Substitutions in a minibinder against a Flavobacterium HRDC domain-containing protein

The target, an HRDC domain-containing protein from Flavobacterium or possibly one domain of it: MKVRHFIIRLAVNQLTEDESHLNDFLENVGFVKSDTHFVESKASYWSVLIHYNHKAKHNTVDKSAVEKNETVEVDLNANQKAVYAHLKAWRASKAQNSKIPSYTICHNSELLNAIINEAKTTTDLRLIKGFGELKVEKYGDEILSIINAK

The starting design, a 78-residue minibinder: SEAERVRRRFQNYMGSIYNGEGDYTKAEGLRRLVRLLATNAAARRVYRAETRELVRYYADVPLPPEIRRLLAELAAVL

Predicted starting complex, target first:
Amino acid sequence: MKVRHFIIRLAVNQLTEDESHLNDFLENVGFVKSDTHFVESKASYWSVLIHYNHKAKHNTVDKSAVEKNETVEVDLNANQKAVYAHLKAWRASKAQNSKIPSYTICHNSELLNAIINEAKTTTDLRLIKGFGELKVEKYGDEILSIINAK
Amino acid sequence: SEAERVRRRFQNYMGSIYNGEGDYTKAEGLRRLVRLLATNAAARRVYRAETRELVRYYADVPLPPEIRRLLAELAAVL
Repeated sequence: MKVRHFIIRLAVNQLTEDESHLNDFLENVGFVKSDTHFVESKASYWSVLIHYNHKAKHNTVDKSAVEKNETVEVDLNANQKAVYAHLKAWRASKAQNSKIPSYTICHNSELLNAIINEAKTTTDLRLIKGFGELKVEKYGDEILSIINAK
Repeated sequence: SEAERVRRRFQNYMGSIYNGEGDYTKAEGLRRLVRLLATNAAARRVYRAETRELVRYYADVPLPPEIRRLLAELAAVL
């Protein structure tokens, strides 16, 4: 049994990246258990200790990269991934400037659904779960501008 | 102050739940939120409405059984 430590930072741009590293690791090992602590500081984070067994070692690069590509790329195309990254960056900037938690602006699932459903108008956004009248009024035009940018 | 510390914890757990892209951080956020609201009656009163909104938001979302169980436990604490 082996142990590996991860830090999952809660700043919006860092959360996605740090979580991706943990999830990729978990896909490639035999998970045993985890010990997780929330560390409150000026930059709060999760401290995660994973206990695991090695599965049979594969070629260190080849198999993991190929299988990861198949799973992730089927869900979103390259353009959609770029738009999603742009929307997350926009939300992080908006949250910081407004001094509010980013989740109060929009959830990740709401942004993804707007991309997947190819929202073009504020009426289209109103059809998506979580986009009520107030949220569309506050943020709808900015979101649509990013989704539909050329 | 204690109220400000609790607010920051609540907001951080909510962010991990709503914006976690994998099951791990979503589940950990939920476990901590359950513990916070189960053990702190003042926090439970203050954050009850927002937490009920979270439970309702996920009521019709396909989720792993462990996360379903945690959402049910969260609703029961309120």

The site has a strand face, including target S34, T36, F38 and W46, and a region of helices and loops, including target Y103, H107 and N108. The binder's first helix spans both, while its second lies against the strands. Binder E21, in the loop between these helices, pairs with target K88, and binder Y57 reaches from the third helix toward target S109 and K129.

Every structure here is a prediction, and every statement about binding is inferred from those structures without measurement. Substitutions are always in the binder, and each variant is compared with the reference, the best design up to that point.

Variant 1. N12I, G15L, Y18S and E28L together are predicted to bind far worse. No reliable placement emerges, so only the old contacts offer clues. Binder N12 rests against target L10 and F38, E28 against target T36 and W46, and Y18 against target Y103 and H107. Serine is probably too small to replace that ring, though any of the substitutions could contribute.

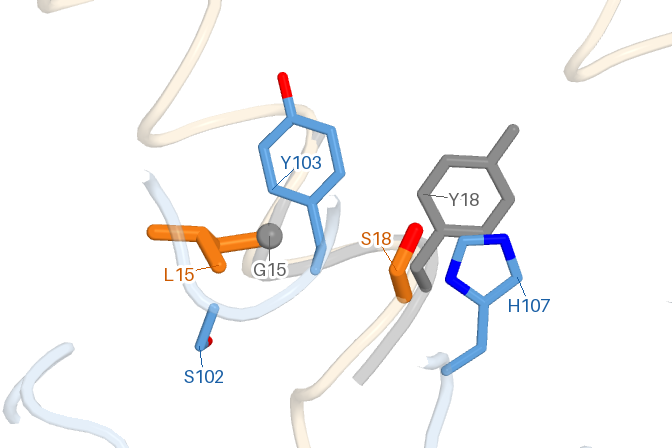
Y18S and G15L overlaid on the earlier pose near target S102, Y103 and H107, with old side chains gray, new ones orange and target residues blue. The close-ups each come from a single predicted structure, whose polar contacts are dashed; a bond that most other predictions lack is treated as absent in the text.

Variant 2. The set R5M, Y13W, E21S and E50R is computed to be strongly unfavorable, and its position on the target is uncertain. In the reference, binder E21 forms a salt bridge with target K88 and hydrogen bonds to target Y84 and N108. Serine lacks both the charge and the reach. The binder's Y13 contact with target F38 and W46 and its E50 bond to target Y103 are also at risk.

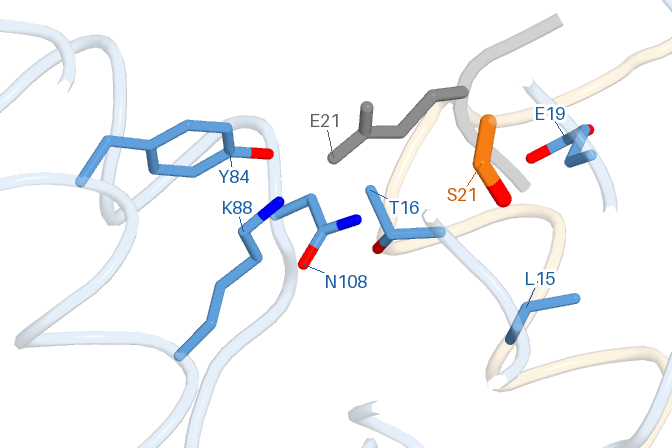
E21S overlaid on the earlier pose, with target E19, Y84, K88 and N108.

Variant 3. With G15N, T25V, K26M and V61D, the design is predicted to bind better and becomes the reference. Binder N15 hydrogen bonds to target S102, where glycine offers no side chain. Binder D61 takes over the salt bridge to target K129 from D60, and Y57 gains a bond to target E110. Binder V25 keeps contact with target E19 but loses threonine's hydrogen bond, and M26 stays off the interface. The new polar contacts may explain the gain, but none is tested separately.

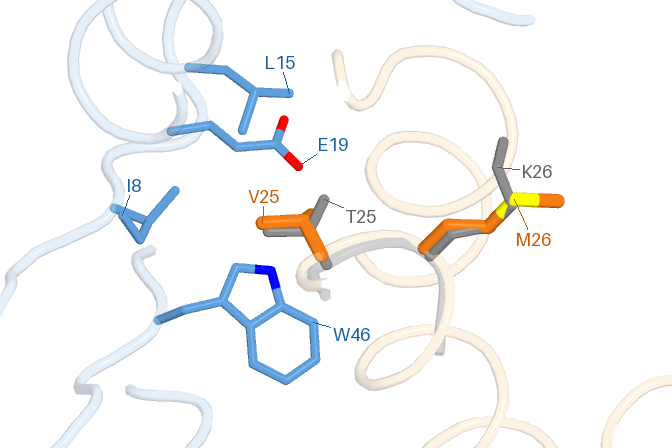
T25V and K26M, with target I8, L15, E19 and W46.

Variant 4. Combining R5H, S16F, Y18R and V25I is computed to be highly unfavorable, leaving no dependable model of the complex. The small binder S16 hydrogen bonds to target W46 in the reference; phenylalanine cannot make that bond and may crowd the spot. Y18R also removes the ring beside target Y103 and H107.

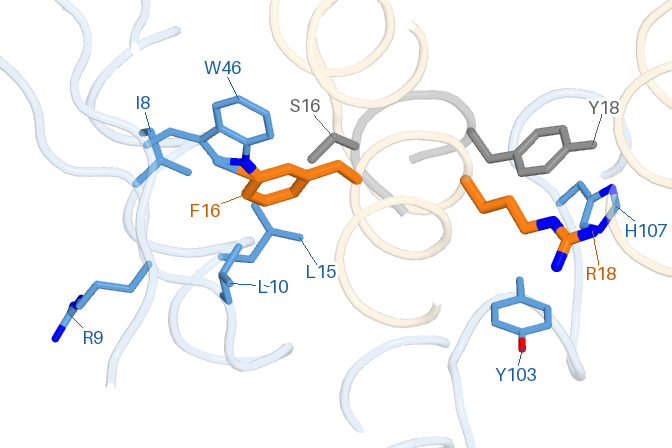
Y18R and S16F, with target L10, W46, Y103 and H107.

Variant 5. Q11N alone is predicted to bind about as well as the reference and is not kept. The shorter amide still touches target P101 and Y103 and adds a hydrogen bond to Y103. The binder moves somewhat, bringing its N15 against target Y103 and drawing its Y24 away from target V48. These changes may offset each other, so an added hydrogen bond need not mean a better design.

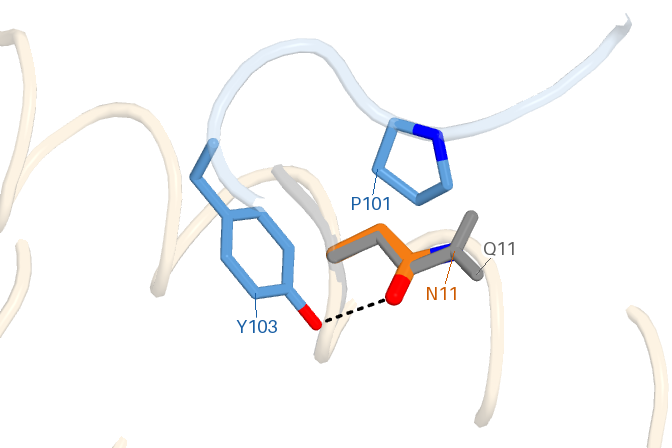
Q11N beside target P101 and Y103, with the old binder overlaid on the new pose.

Variant 6. Predicted binding is much worse for N12F, E28H, R32N and Y57H, and the binder cannot be placed with confidence. The first three alter residues that meet target L10, T36, F38 and W46. The last shortens binder Y57, which lies against target H107 and K129 and hydrogen bonds to target S109 and E110. Separate parts of the interface are thus disturbed at once.

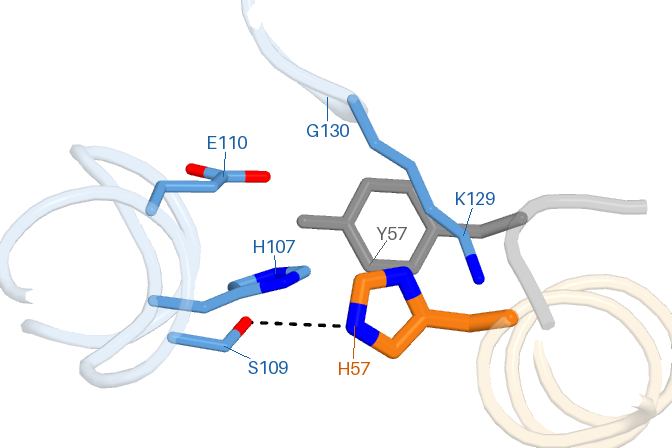
Y57H, with target H107, S109, E110 and K129.

Variant 7. Q11E, E21D, Y24L and R32I are computed to be favorable as a group, and all are carried forward. Binder E11 stays against target P101 and Y103. Binder D21 preserves the links to target Y84, K88 and N108, although it sits near the like charge of target E19. Binder L24 gives up tyrosine's hydrogen bonds to target S34 and T36 and settles against F31 and S34, while binder I32 adds target F38 to the existing W46 contact. Nonpolar side chains plausibly suit the aromatic residues of this strand face.

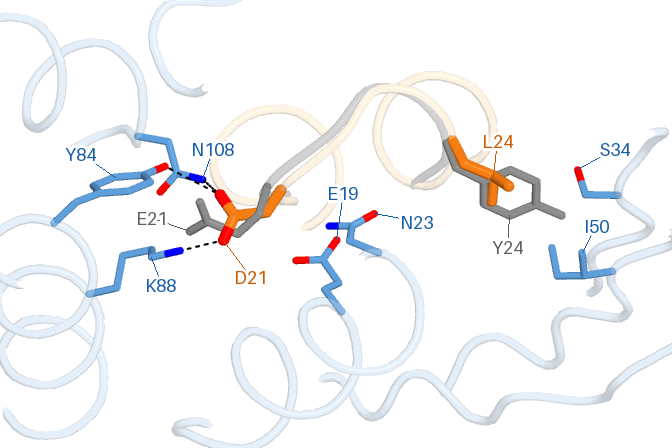
E21D and Y24L, with target E19, S34, Y84, K88 and N108.

Variant 8. R8Q is computed to be essentially neutral, and the reference stands. Binder R8 pairs with target E40 in the starting design but has no lasting contact in the current reference, and glutamine makes none either. There appears to be little to gain or lose.

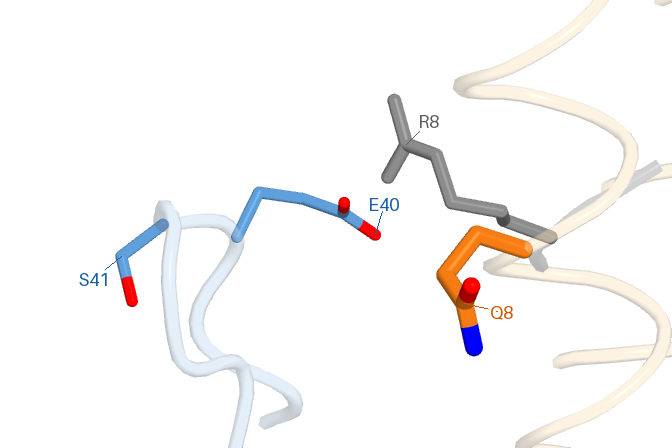
R8Q near target E40 and S41.

Variant 9. A design carrying Y13W, N15D, Y57H and P64H is predicted to bind far worse. Binder W13 loses tyrosine's contact with target F38, and D15 only grazes target S102 and Y103, without asparagine's bond to the Y103 backbone. Aspartate's side chain cannot donate a hydrogen bond, which may matter here. Binder H57 holds target K129 but loses H107, S109 and E110, and H64 stays clear of the target. The binder also slides, breaking its S16 bond to target W46.

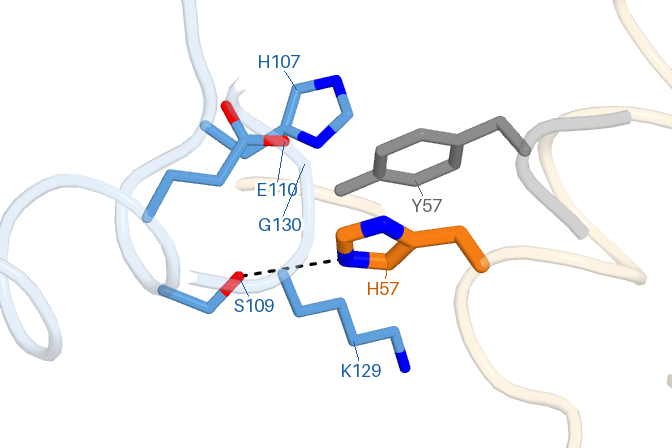
Y57H, with target H107, S109, E110, K129 and G130.

Variant 10. The pair Y18D and L24Q is computed to be strongly unfavorable, with no trustworthy bound arrangement. Both put polar groups where the reference uses ring or aliphatic surface: binder Y18 against target Y103 and H107, and binder L24 against target F31 and S34. Either loss, or both, could be responsible.

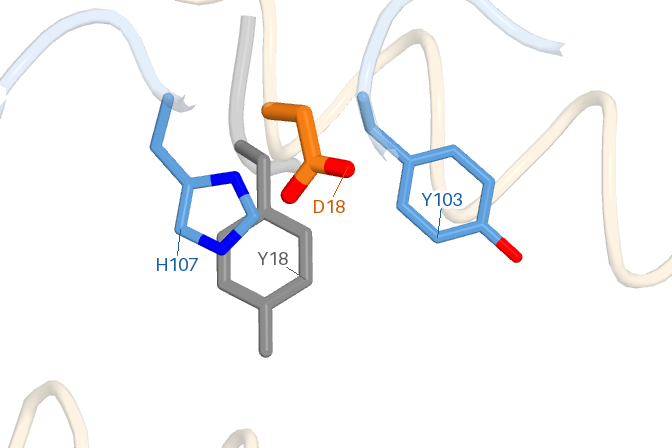
Y18D overlaid on the earlier pose, with target Y103 and H107.

Variant 11. N19S with G29M gives much worse predicted binding. The amide of binder N19 hydrogen bonds to target R91 and to the backbone of target C106 and N108. Serine, probably too short to span these partners, only brushes the target, and binder M29 adds no stable contact. The binder moves, and its R9 loses the salt bridge to target E40.

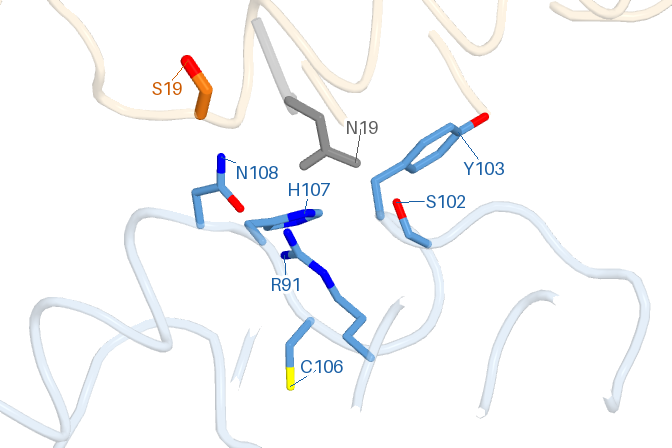
N19S, with target R91, Y103, C106 and N108.

Variant 12. L24M plus Y57L is predicted to bind worse. Binder M24 fails to hold leucine's contacts with target F31 and S34. Binder L57 retains the backbone bond and contact with target K129 but loses H107, S109 and E110, much as histidine does. This suggests that tyrosine's length and hydroxyl are useful, although the cost cannot be divided between the substitutions.

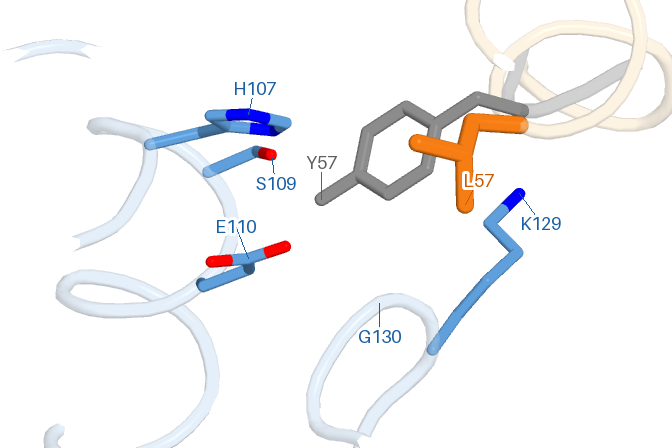
Y57L, with target H107, S109, E110 and K129.

Variant 13. Together, Y18N, D21N, D23Q and V25K are computed to be very unfavorable, and the binder's location is unresolved. D21N removes the charge that pairs with target K88, and Y18N removes the ring against target Y103 and H107. Lysine at binder position 25 might seem a good match for nearby target E19, but any such benefit fails to rescue this combination.

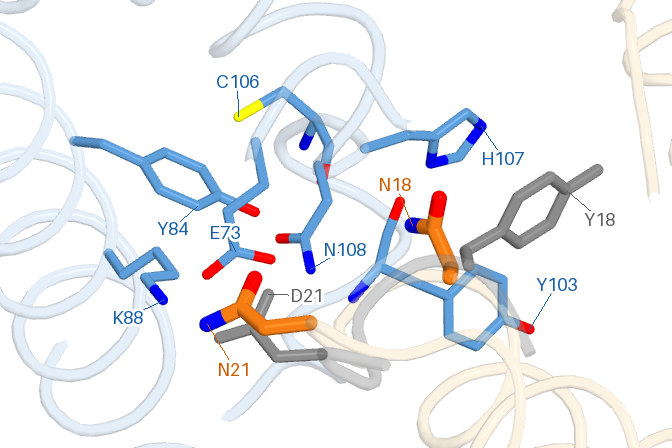
D21N and Y18N overlaid on the earlier pose, with target Y84, K88, Y103, H107 and N108.

Variant 14. E11D with P64A is predicted to bind better, making this the new reference. The shorter binder D11 stays against target P101 and Y103 and gains a hydrogen bond to Y103. Binder R7 also bonds to that tyrosine, while binder E50 lets go. Position 64 has no persistent contact before or after. The rearrangement around target Y103 may help, but Q11N adds a similar bond without benefit, and an indirect effect of P64A remains possible.

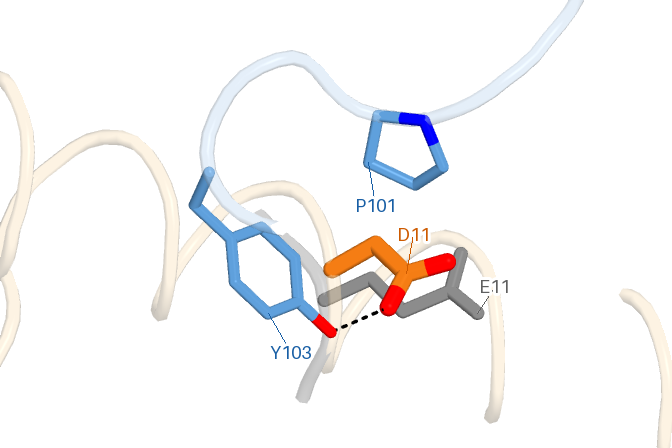
E11D beside target P101 and Y103.

Variant 15. The combination of D11E, N19V, V25T and A27P is computed to be strongly unfavorable. The binder adopts a different pose, in which its E11 lacks the bond to target Y103 and its T25 has left target E19. Binder V19 keeps a backbone bond to target N108 but cannot make asparagine's side-chain bonds to target R91, S102 and N108. Proline at binder position 27 has no stable target contact and may distort the second helix.

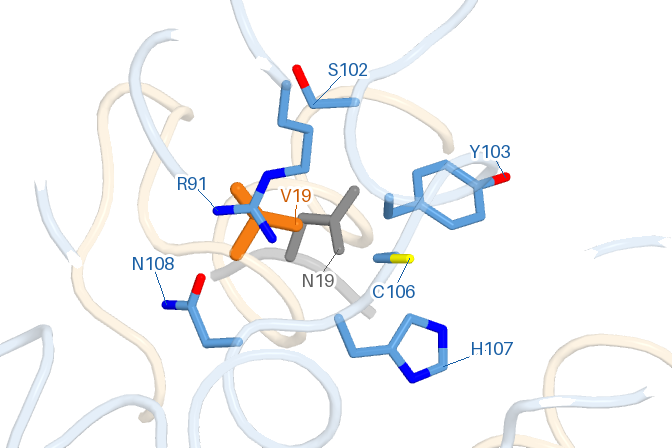
N19V, with target R91, S102, Y103 and N108.

Variant 16. R7E, D11S, Y13R and M14F yield a design predicted to bind far worse, for which no convincing complex is found. Binder R7, D11 and M14 all engage target Y103 in the reference, so that residue's surroundings change extensively. Y13R also exchanges an aromatic partner of target F38 for a charged one.

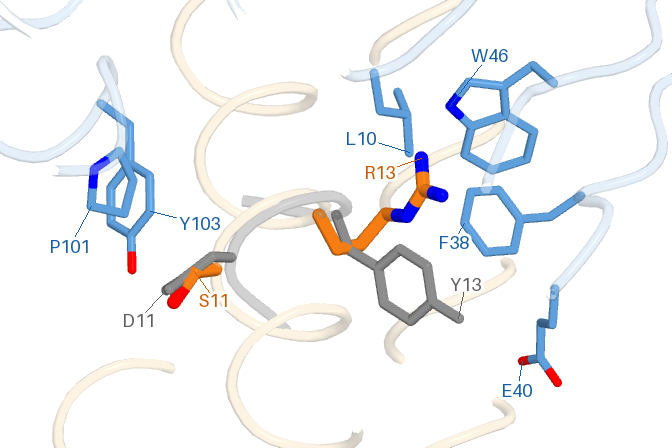
Y13R and D11S overlaid on the earlier pose, with target F38, W46, P101 and Y103.

Variant 17. For R9M, F10L, Y18F and I32V, the computed effect is highly unfavorable. Binder M9 loses the salt bridge to target E40, L10 makes no lasting contact, and the smaller V32 no longer covers target F38 and W46. Binder F18 still lies against target Y103 and H107, but its backbone bond to target N108 is absent in the displaced complex. Keeping a ring there is not enough to offset the other changes, and the missing hydroxyl cannot be singled out.

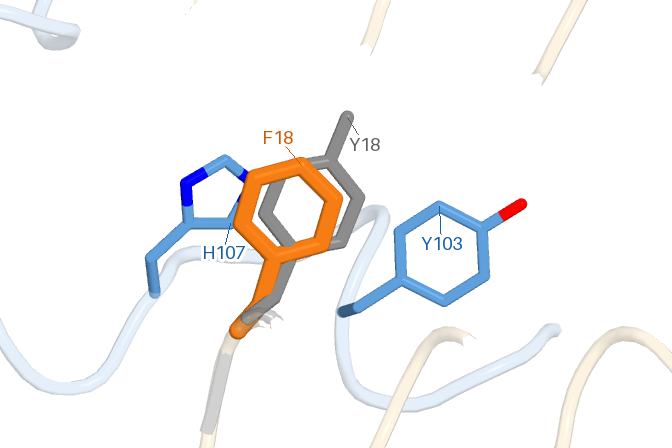
Y18F beside target Y103 and H107, with the old binder overlaid on the new pose.

Variant 18. Introducing Y18K, D23L, E28R and I32V leads to far worse predicted binding and no credible placement. Lysine replaces the ring against target Y103 and H107, E28R reverses a charge beside target T36 and W46, and I32V trims a side chain on the same strand face. The contacts cannot show which matters most.

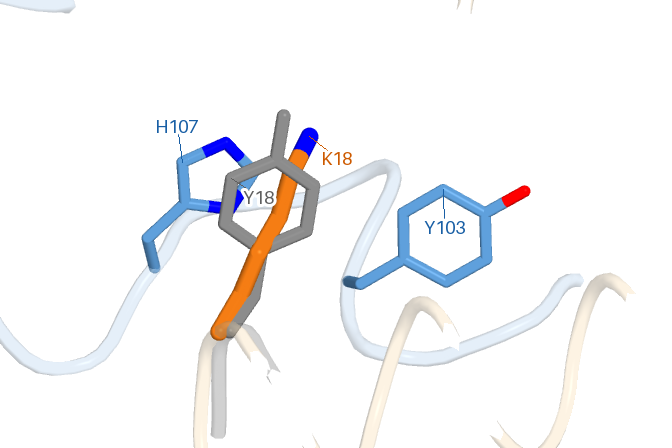
Y18K overlaid on the earlier pose, with target Y103 and H107.

Variant 19. L24I on its own is computed to be favorable and is kept. In the current reference, binder L24 touches only target S34, whereas isoleucine reaches F31 as well. Binder N12 gains contact with target F38, and binder G22 and D23 gain hydrogen bonds to target E19 and the T71 backbone, respectively. Since leucine and isoleucine are isomers, the benefit probably comes from shape, with branching nearer the backbone seating the second helix better.

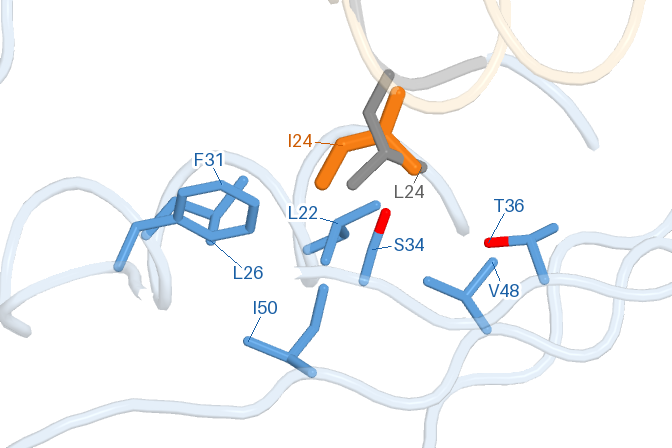
L24I, with target L22, F31, S34, T36 and V48.

Variant 19 is the best design overall. It is predicted to bind far better than the start, and its modelled interface is confident. Its net substitutions are Q11D, G15N, E21D, Y24I, T25V, K26M, R32I, V61D and P64A.

The final sequence: SEAERVRRRFDNYMNSIYNGDGDIVMAEGLRILVRLLATNAAARRVYRAETRELVRYYADDPLAPEIRRLLAELAAVL

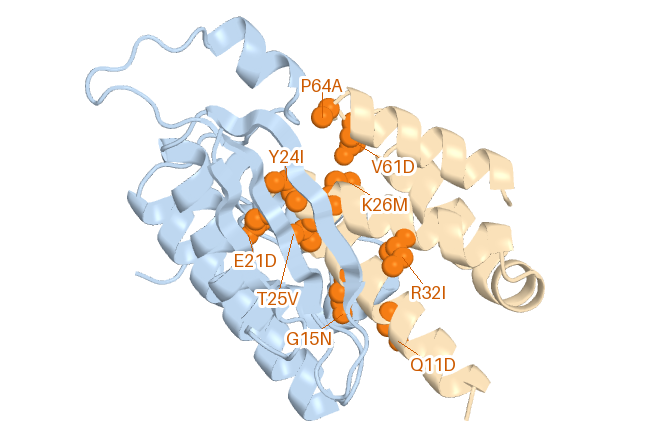
The final complex, with the target pale blue, the binder pale orange and side chains that differ from the start as orange spheres.

On the target's strand face, the predictions favor branched nonpolar side chains: binder I24 against target F31 and S34, the only gain traced to a single substitution, and binder I32 against target F38. Binder N12, Y13, E28 and the small hydrogen-bonding S16 complete the cover of target F38 and W46. Around target Y103, the predictions favor short polar residues at binder positions 11 and 15, alongside M14 and Y18. They also favor keeping the amide of binder N19 between target R91 and N108, and the ring and hydroxyl of binder Y57 at target H107, S109 and E110. The favored charges are binder acids at 21 and 61, facing target K88 and K129, and binder R9, facing target E40.

The predictions argue against replacing binder Y18, N19 or Y57, removing the charge at 21, adding bulk at 13 or 16, or using glutamine or methionine at 24. Each of these changes is tried only alongside others, so they are cautions drawn from combinations, with no individual cost established.